Design review of a minibinder against TilS

The target is tRNA lysidine(34) synthetase TilS from Neptunomonas sp.

Target sequence: VEKRKALIRRWVYTQQKVFLNEAQLLQLNHDFFESDSDKNPELNLKVAVLRRYRGNLYLCCSADFEHLSNVLLLSEGEYPWRGGSLKVEASIGDASCLKTLDKLMCVPRKEGMVCRPVGRGTKSLKKLFQEASIPPWQRENWPVCMIENEIVAIPGICVCEGWSVSSPKLPGFSLRWEPF

Starting binder: RLLLSLDEIVIEDGRPYARETRVPLLDDDDRPLPFSVRFDGREYTLVEFDPRARVLRLRSPDGDTLNIGLPRPR

Computed backbone of the complex, before any changes:
Amino acid sequence: VEKRKALIRRWVYTQQKVFLNEAQLLQLNHDFFESDSDKNPELNLKVAVLRRYRGNLYLCCSADFEHLSNVLLLSEGEYPWRGGSLKVEASIGDASCLKTLDKLMCVPRKEGMVCRPVGRGTKSLKKLFQEASIPPWQRENWPVCMIENEIVAIPGICVCEGWSVSSPKLPGFSLRWEPF
Amino acid sequence: RLLLSLDEIVIEDGRPYARETRVPLLDDDDRPLPFSVRFDGREYTLVEFDPRARVLRLRSPDGDTLNIGLPRPR
């Protein structure tokens, strides 16, 4: 318990420059390590929120962000998106690379969305997030990439049938979203 | 001065790379310069830049809006 407290105090300070006091550490130990593993505890530190999911701790930034709707992406680069960073990078193609950015639209996830990841059949976005162990609080803000009303990729998770590069000699794009 | 970076993927000696073109978007008084794109059969013209969201907001003559993401500078 004391080793655990020391490690968490150091980790939080390293990540957010926040010093956890003894009361916060006692609450953390009770809620995160002594509670039922089926719970998703939270500890609010004002600039960040500490959470647990599937045995892992997450330190989530509380900074305000613009709730972007549909956004056209014209180029590679790093884009802010709903409390995270969407990274688009040119790459030599494989099944994980998107073949084109032409008319690529980044949209918010909506309930009921489904897509066809390469080699995996039709999957709901809910199933894809579960299979990738994506924490529930990240899913609402996760970007969805569309071209002409068709989902073509979910950054960091999949590229859809018909939209991946067809040859390793062709350029493609790697997509990744990382919450702050 | 705010610039738009436009990338084109080219193959050179069997390697892909991005070729960047920079287009100024604001004048010296931070007013939008003329900038238009054609998307889905409509022409959209720059009306504002949202620096927190890093989004260019464009509008068509019939009032439709289009948001274009502006990547962080490198």

Every structure here was computed, and every statement about binding is a prediction drawn from a modelled interface rather than a measurement.

Variant 1. Introducing I9E/R54Y/L66F into the starting binder sharply lowered its predicted affinity. Y54 lay against target P80 as the arginine had, and F66, in binder strand 7, met target L72 as the leucine had. Position 9, in strand 2, had no lasting target contact in either form. Binder R57 gained a salt bridge to target E66, while binder R72 lost its packing against target E78. These modest differences did not explain so large a drop, and the starting design remained the parent.

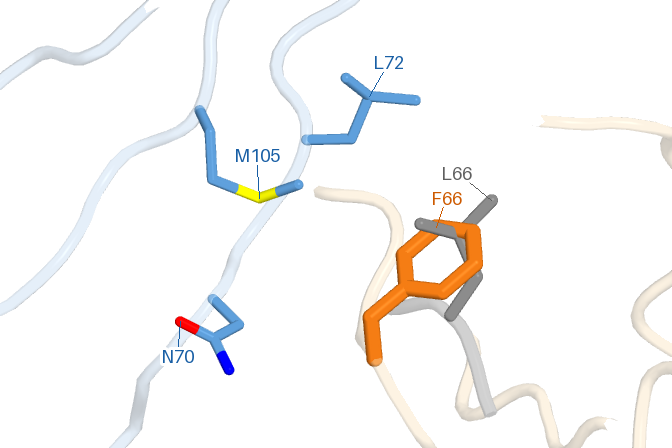
L66F near target N70, L72 and M105, with the old side chain in gray, the new one in orange and target residues in blue. Each close-up shows one of several predicted models, with close polar atoms joined by dashes; the text follows the consensus of the predictions, so the two can differ.

Variant 2. Under L6T/N67Q/R72I, predicted affinity moved far upward. Loop residue T6 stayed against target L74, and binder I9 and I11 joined it there. Q67, in strand 7, kept the asparagine's hydrogen bonds to the backbone of target N70 and L72 and its contact with target V71. Loop residue I72 kept the backbone hydrogen bond and packing with target E78 and also reached target P80, whose ring suits a nonpolar partner. Binder R57 paired with target E66, while binder F39 left target K103 and binder L66 left target L72. Better burial of target L74 and P80 may explain the gain, though no edit could be credited alone. This variant became the parent.

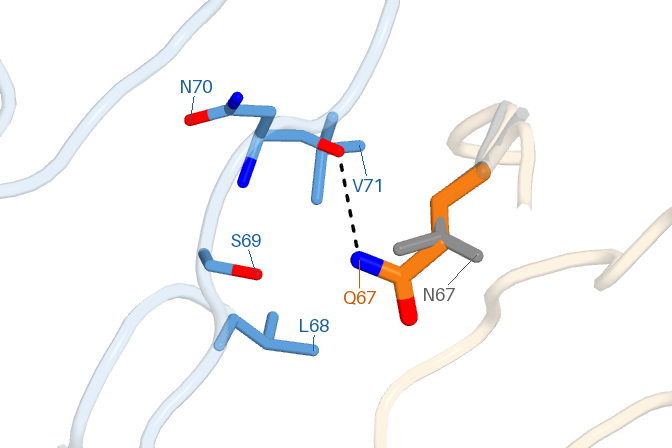
N67Q beside target L68, S69, N70 and V71.

Variant 3. The takeaway for L70M was that predicted binding deteriorated. Leucine and methionine at this binder loop position both only grazed target Y79. Elsewhere, binder A53 lost its contact with target L68, and the salt bridge from binder R57 to target E66 opened. The more flexible methionine may have supported the loop less well, but its own contacts did not show why. The edit was dropped.

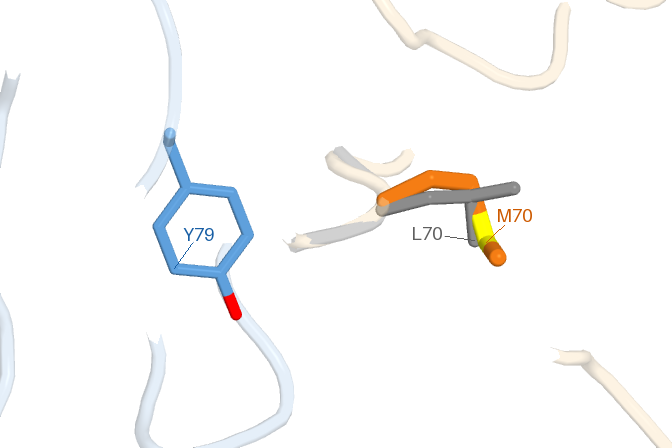
L70M beside target Y79.

Variant 4. In essence, I11P/D50K/I72Y pushed predicted binding downward. K50, in strand 5, turned a like-charge approach to target E66 into a salt bridge, although binder R57 lost its own. Binder D40 also paired with target K103, and Y72 kept the isoleucine's contacts with target E78 and P80. However, P11 no longer reached target L74, and neither did binder I9. Proline lacks a backbone NH and fits poorly in most strands, so a disturbed strand 2 may have outweighed the new charge pairs. The parent was kept.

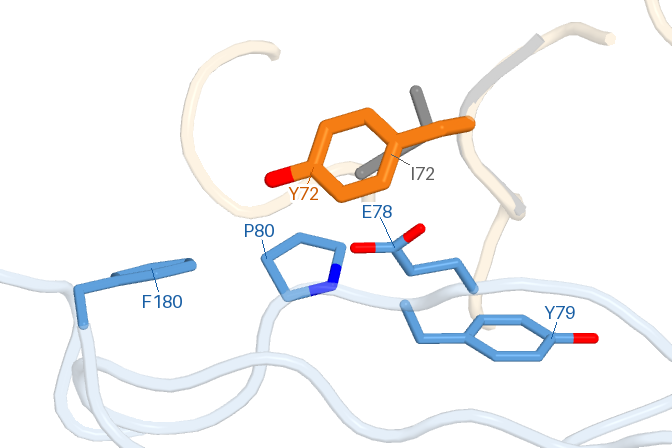
I72Y with target E78, Y79, P80 and F180.

Variant 5. The Q67N variant's predicted affinity stayed about level with the parent's. The shorter amide made the same hydrogen bonds to the backbone of target N70 and L72 and still touched target V71. Binder L66 regained target L72, while binder A53 left target L68. Since this edit undid N67Q at no clear cost, the gain in variant 2 probably came from L6T, R72I or both. Q67 stayed in the parent.

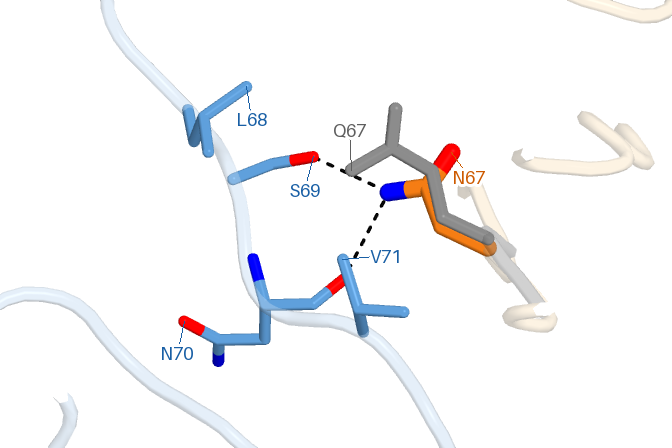
Q67N beside target L68, S69, N70 and V71.

Variant 6. The I11V/I68L/P71R variant was predicted to bind far less strongly. In the parent, binder I11 touched target L74, strand 7 residue I68 lay against target L72 and L74, and loop residue P71 met target G77 and Y79. The variant could not be placed reliably on the target, so its contacts were unknown. Reshaping two hydrophobic side chains while putting a long, charged one in the loop may have been too much at once. None of the edits was kept.

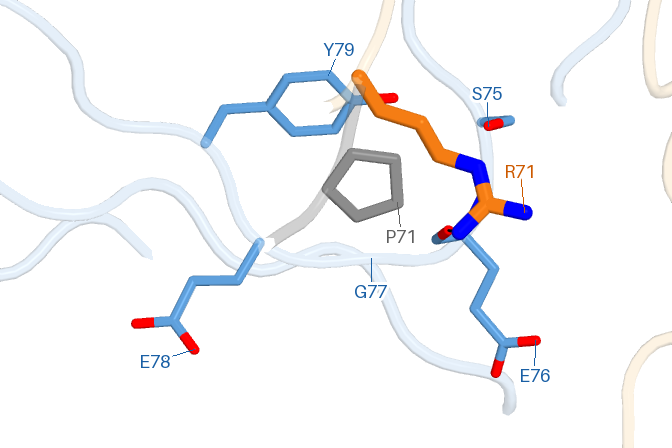
P71R with target S75, E76, G77, E78 and Y79.

Variant 7. Introducing R52N/Q67N/L70A lowered predicted affinity. Loop residue R52 had brushed target D64 and P80, whereas N52 brushed only P80. N67 kept the glutamine's contacts, and A70 remained at the margin of target Y79. Binder A53 left target L68, and binder D50 and R57 both disengaged from target E66. Q67N had been neutral alone, which pointed to position 52 or 70, and a cost at 70 would agree with variant 3. The parent was unchanged.

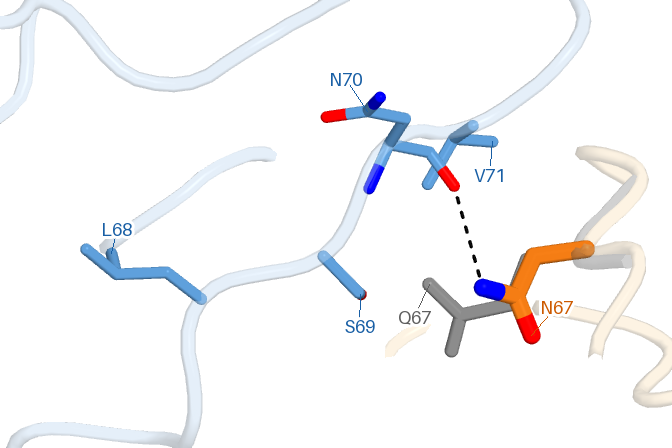
Q67N, one of this variant's edits, beside target L68, S69, N70 and V71.

Variant 8. Under S5A/R52I/Q67G, predicted affinity moved downward. Loop residue A5 lost the serine's faint contact with target L74, and I52 skimmed target P80 without reaching D64. G67 made backbone hydrogen bonds with target N70 and L72 but had no side chain to cover target V71. The binder settled differently, gaining contacts with target L72 and M105 and losing those with target E66 and L68. Glycine may have loosened strand 7, although the other edits could have contributed. These edits were discarded.

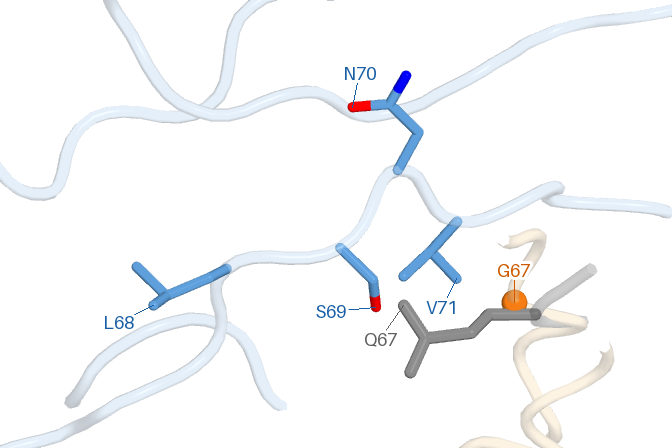
Q67G beside target L68, S69, N70 and V71.

Variant 9. For S5V, the takeaway was that predicted binding deteriorated severely. The binder's serine had only grazed target L74, and the valine made no lasting target contact. The larger changes were indirect: binder I9 and I11 both came away from target L74, and binder A53 left target L68. A small polar residue may help this loop hold a shape that presents strand 2 to the target. The parent retained S5.

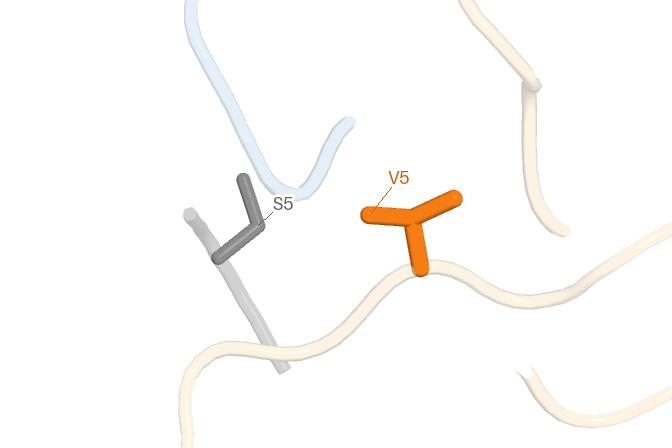
S5V, with the old binder overlaid on the new pose and no target residue near enough to be drawn.

Variant 10. Essentially, Q67M pushed predicted binding neither up nor down. The methionine gave up the hydrogen bond to the backbone of target N70, lay against target S69 and V71, and kept the main-chain pairing with target L72. The amide therefore seemed dispensable, perhaps because nonpolar contact made up for it. Q67 was carried forward.

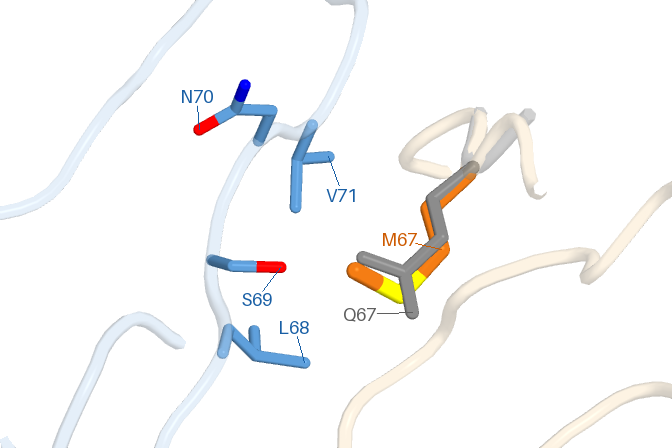
Q67M beside target L68, S69, N70 and V71.

Variant 11. The P71S variant's predicted affinity remained about even with the parent's. Serine met target G77 and Y79 just as proline had, and binder T6 gained a contact with target L72. The loop apparently did not need the rigid ring, and another compact side chain could fill the spot. With no clear gain, P71 stayed.

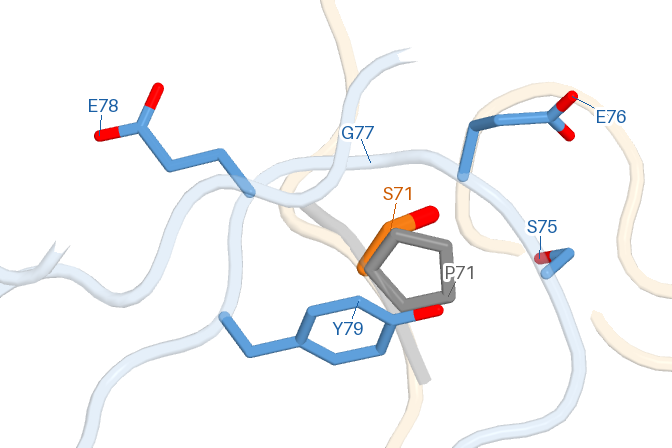
P71S with target S75, E76, G77, E78 and Y79.

Variant 12. The I68A variant was expected to bind much less strongly. The binder's isoleucine had spanned target L72 and L74, but alanine reached only L74. The binder shifted, and its I9 and I11 left target L74. New contacts from binder V37 to target L74, binder F39 to target K103 and binder L66 to target L72 did not compensate. This single edit suggested that hydrophobic bulk at position 68 anchored the interface, and it was not kept.

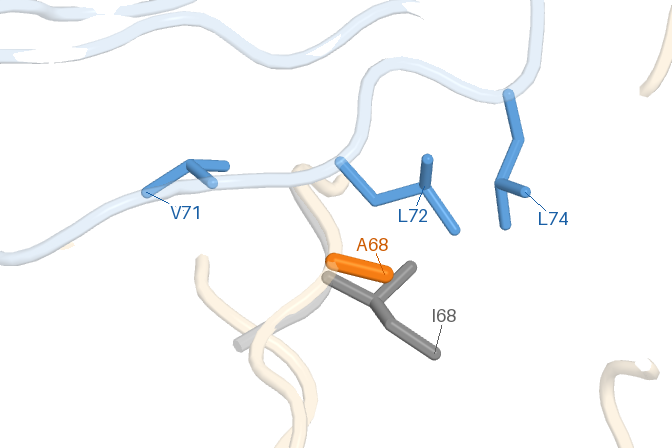
I68A with target V71, L72 and L74.

Variant 13. Introducing I11K/D50Y/G69W greatly lowered predicted affinity. Binder K11 and I9 both lost target L74, while Y50 lay against target E66 and L68. In strand 7, G69 had offered only a backbone hydrogen bond to target L72. W69 kept it, added one to the backbone of target P80, and reached target V71, L73, Y79, W81, L86 and C106. The binder was repositioned, possibly to make room for the indole. The extra contacts did not rescue the variant, although the tryptophan's own effect was not isolated. The parent stood.

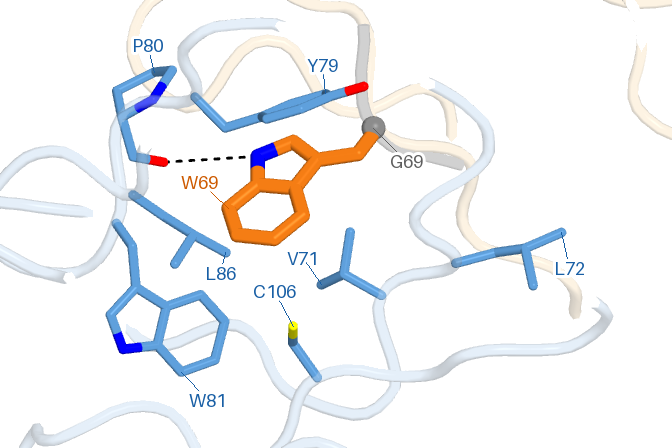
G69W among target V71, L72, Y79, P80, W81, L86 and C106.

Variant 14. Under T6V/F49Y/Q67N, predicted affinity moved far downward. V6 lost the threonine's contact with target L74, and binder I9 and I11 lost theirs too. Position 49, in strand 5, had no lasting target contact with either ring. N67 hydrogen-bonded to the backbone of target S69 instead of N70. As valine is close to threonine in shape, the missing hydroxyl may have mattered to the loop, but F49Y could also have disturbed the fold. No edit was retained.

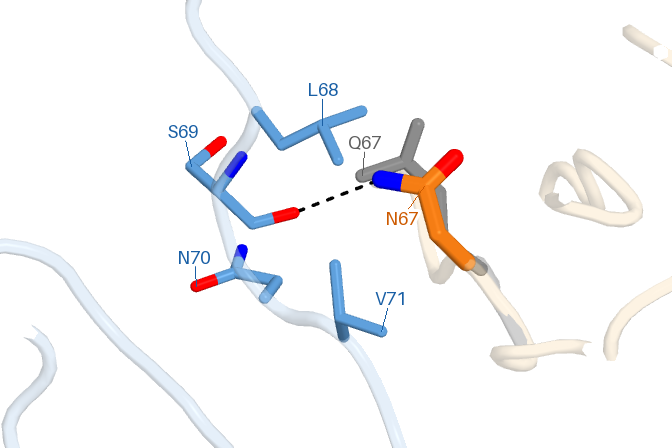
Q67N, as modelled in this variant, beside target L68, S69, N70 and V71.

Variant 15. The takeaway for I68R was a steep deterioration in predicted binding. Arginine still touched target L72 and L74, but the binder moved and its I9 and I11 lost target L74, as had happened with alanine. A flexible, charged side chain was probably a poor match for these leucines, so size alone seemed insufficient. The parent kept I68.

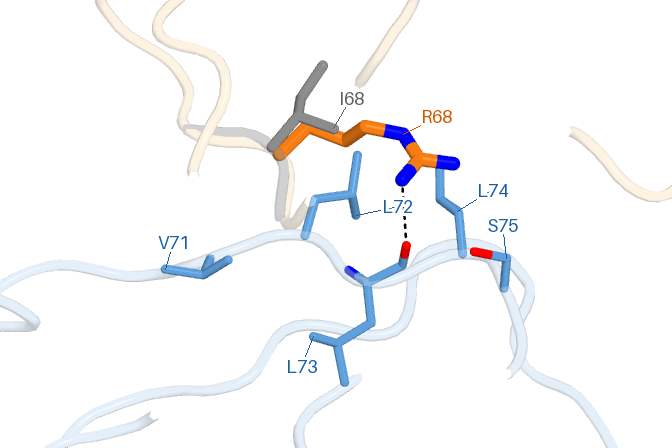
I68R with target V71, L72, L73, L74 and S75.

Variant 16. Overall, R52T/A53I/I68T pushed predicted binding far downward. T52 lost the arginine's light contacts with target D64 and P80, and its loop neighbour I53 kept target L68 but lost target E66. T68 still touched target L72 and L74, yet the binder was again displaced, with its I9 and I11 off target L74. The resemblance to variants 12 and 15 suggested that threonine was too small and polar here despite its branching, though the loop edits may have shared the blame. The parent did not change.

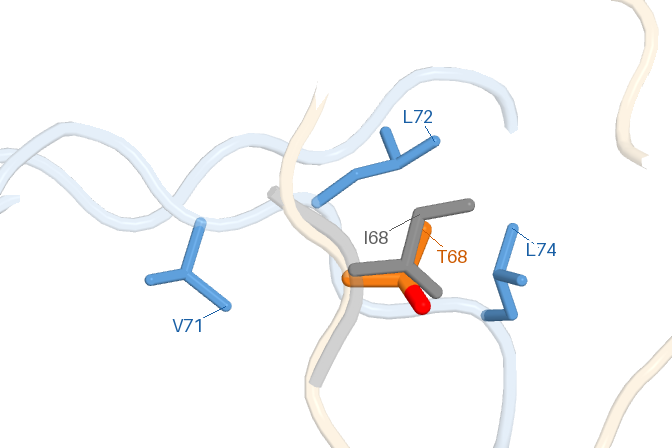
I68T with target V71, L72 and L74.

Variant 17. The L46A variant's predicted affinity rose above the parent's. Neither side chain at this strand 5 position made lasting contact with the target. Binder F39 gained target M105 and binder L66 regained target L72, while binder A53 left target L68. The smaller residue may have let the binder's sheet settle more closely, but the same gains had appeared in weaker variants, so they were not a full explanation. The edit was kept.

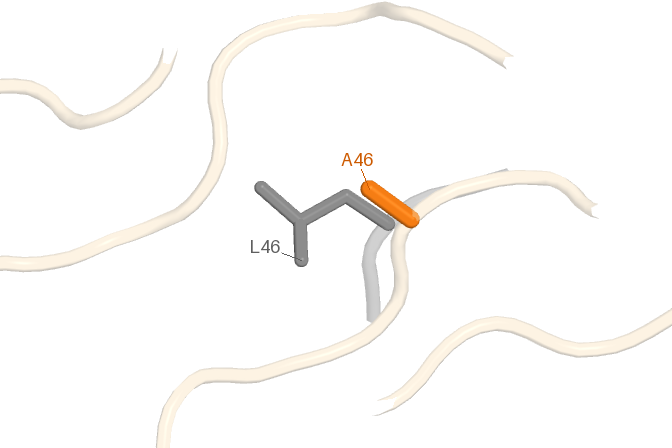
L46A, with no target residue near enough to be drawn.

Variant 17 was the best design overall. It carried L6T/L46A/N67Q/R72I, had a confidently modelled interface and was predicted to bind far more strongly than the start.

Final binder: RLLLSTDEIVIEDGRPYARETRVPLLDDDDRPLPFSVRFDGREYTAVEFDPRARVLRLRSPDGDTLQIGLPIPR

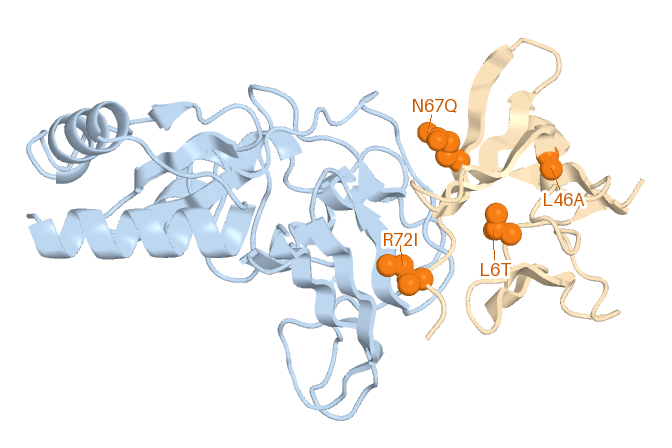
The final complex, with the target in pale blue, the binder in pale orange and side chains that differ from the start as orange spheres.

The predictions favored a binder that paired its backbone with target L72, through Q67 and G69, and covered target L72 and L74 with hydrophobic side chains. Binder I68 was central, flanked by T6, I9 and I11 on target L74 and by F39 and L66 on target L72, with F39 also reaching target K103 and M105. Every variant in which I9 and I11 left target L74 was predicted to bind less well. The models favored keeping isoleucine at 68 and the small hydroxyl-bearing S5 and T6 in the nearby loop.

Along the target strand from G77 to P80, the predictions accepted proline or serine at binder position 71 and were consistent with a nonpolar residue at 72 reaching target P80, which binder R54 also touched. Position 67, which covered target V71 together with binder V55, tolerated glutamine, asparagine or methionine. Leucine was preferred at 70, and alanine over leucine at 46, although neither had much direct contact.

The predictions argued against small, polar or charged residues at binder position 68 and against valine at 5. On the less certain evidence of combined edits, they also disfavored proline or lysine at 11, glycine at 67 and a bulky residue at 69. New salt bridges to target E66 or K103 never made up for losing the modelled cover on target L74.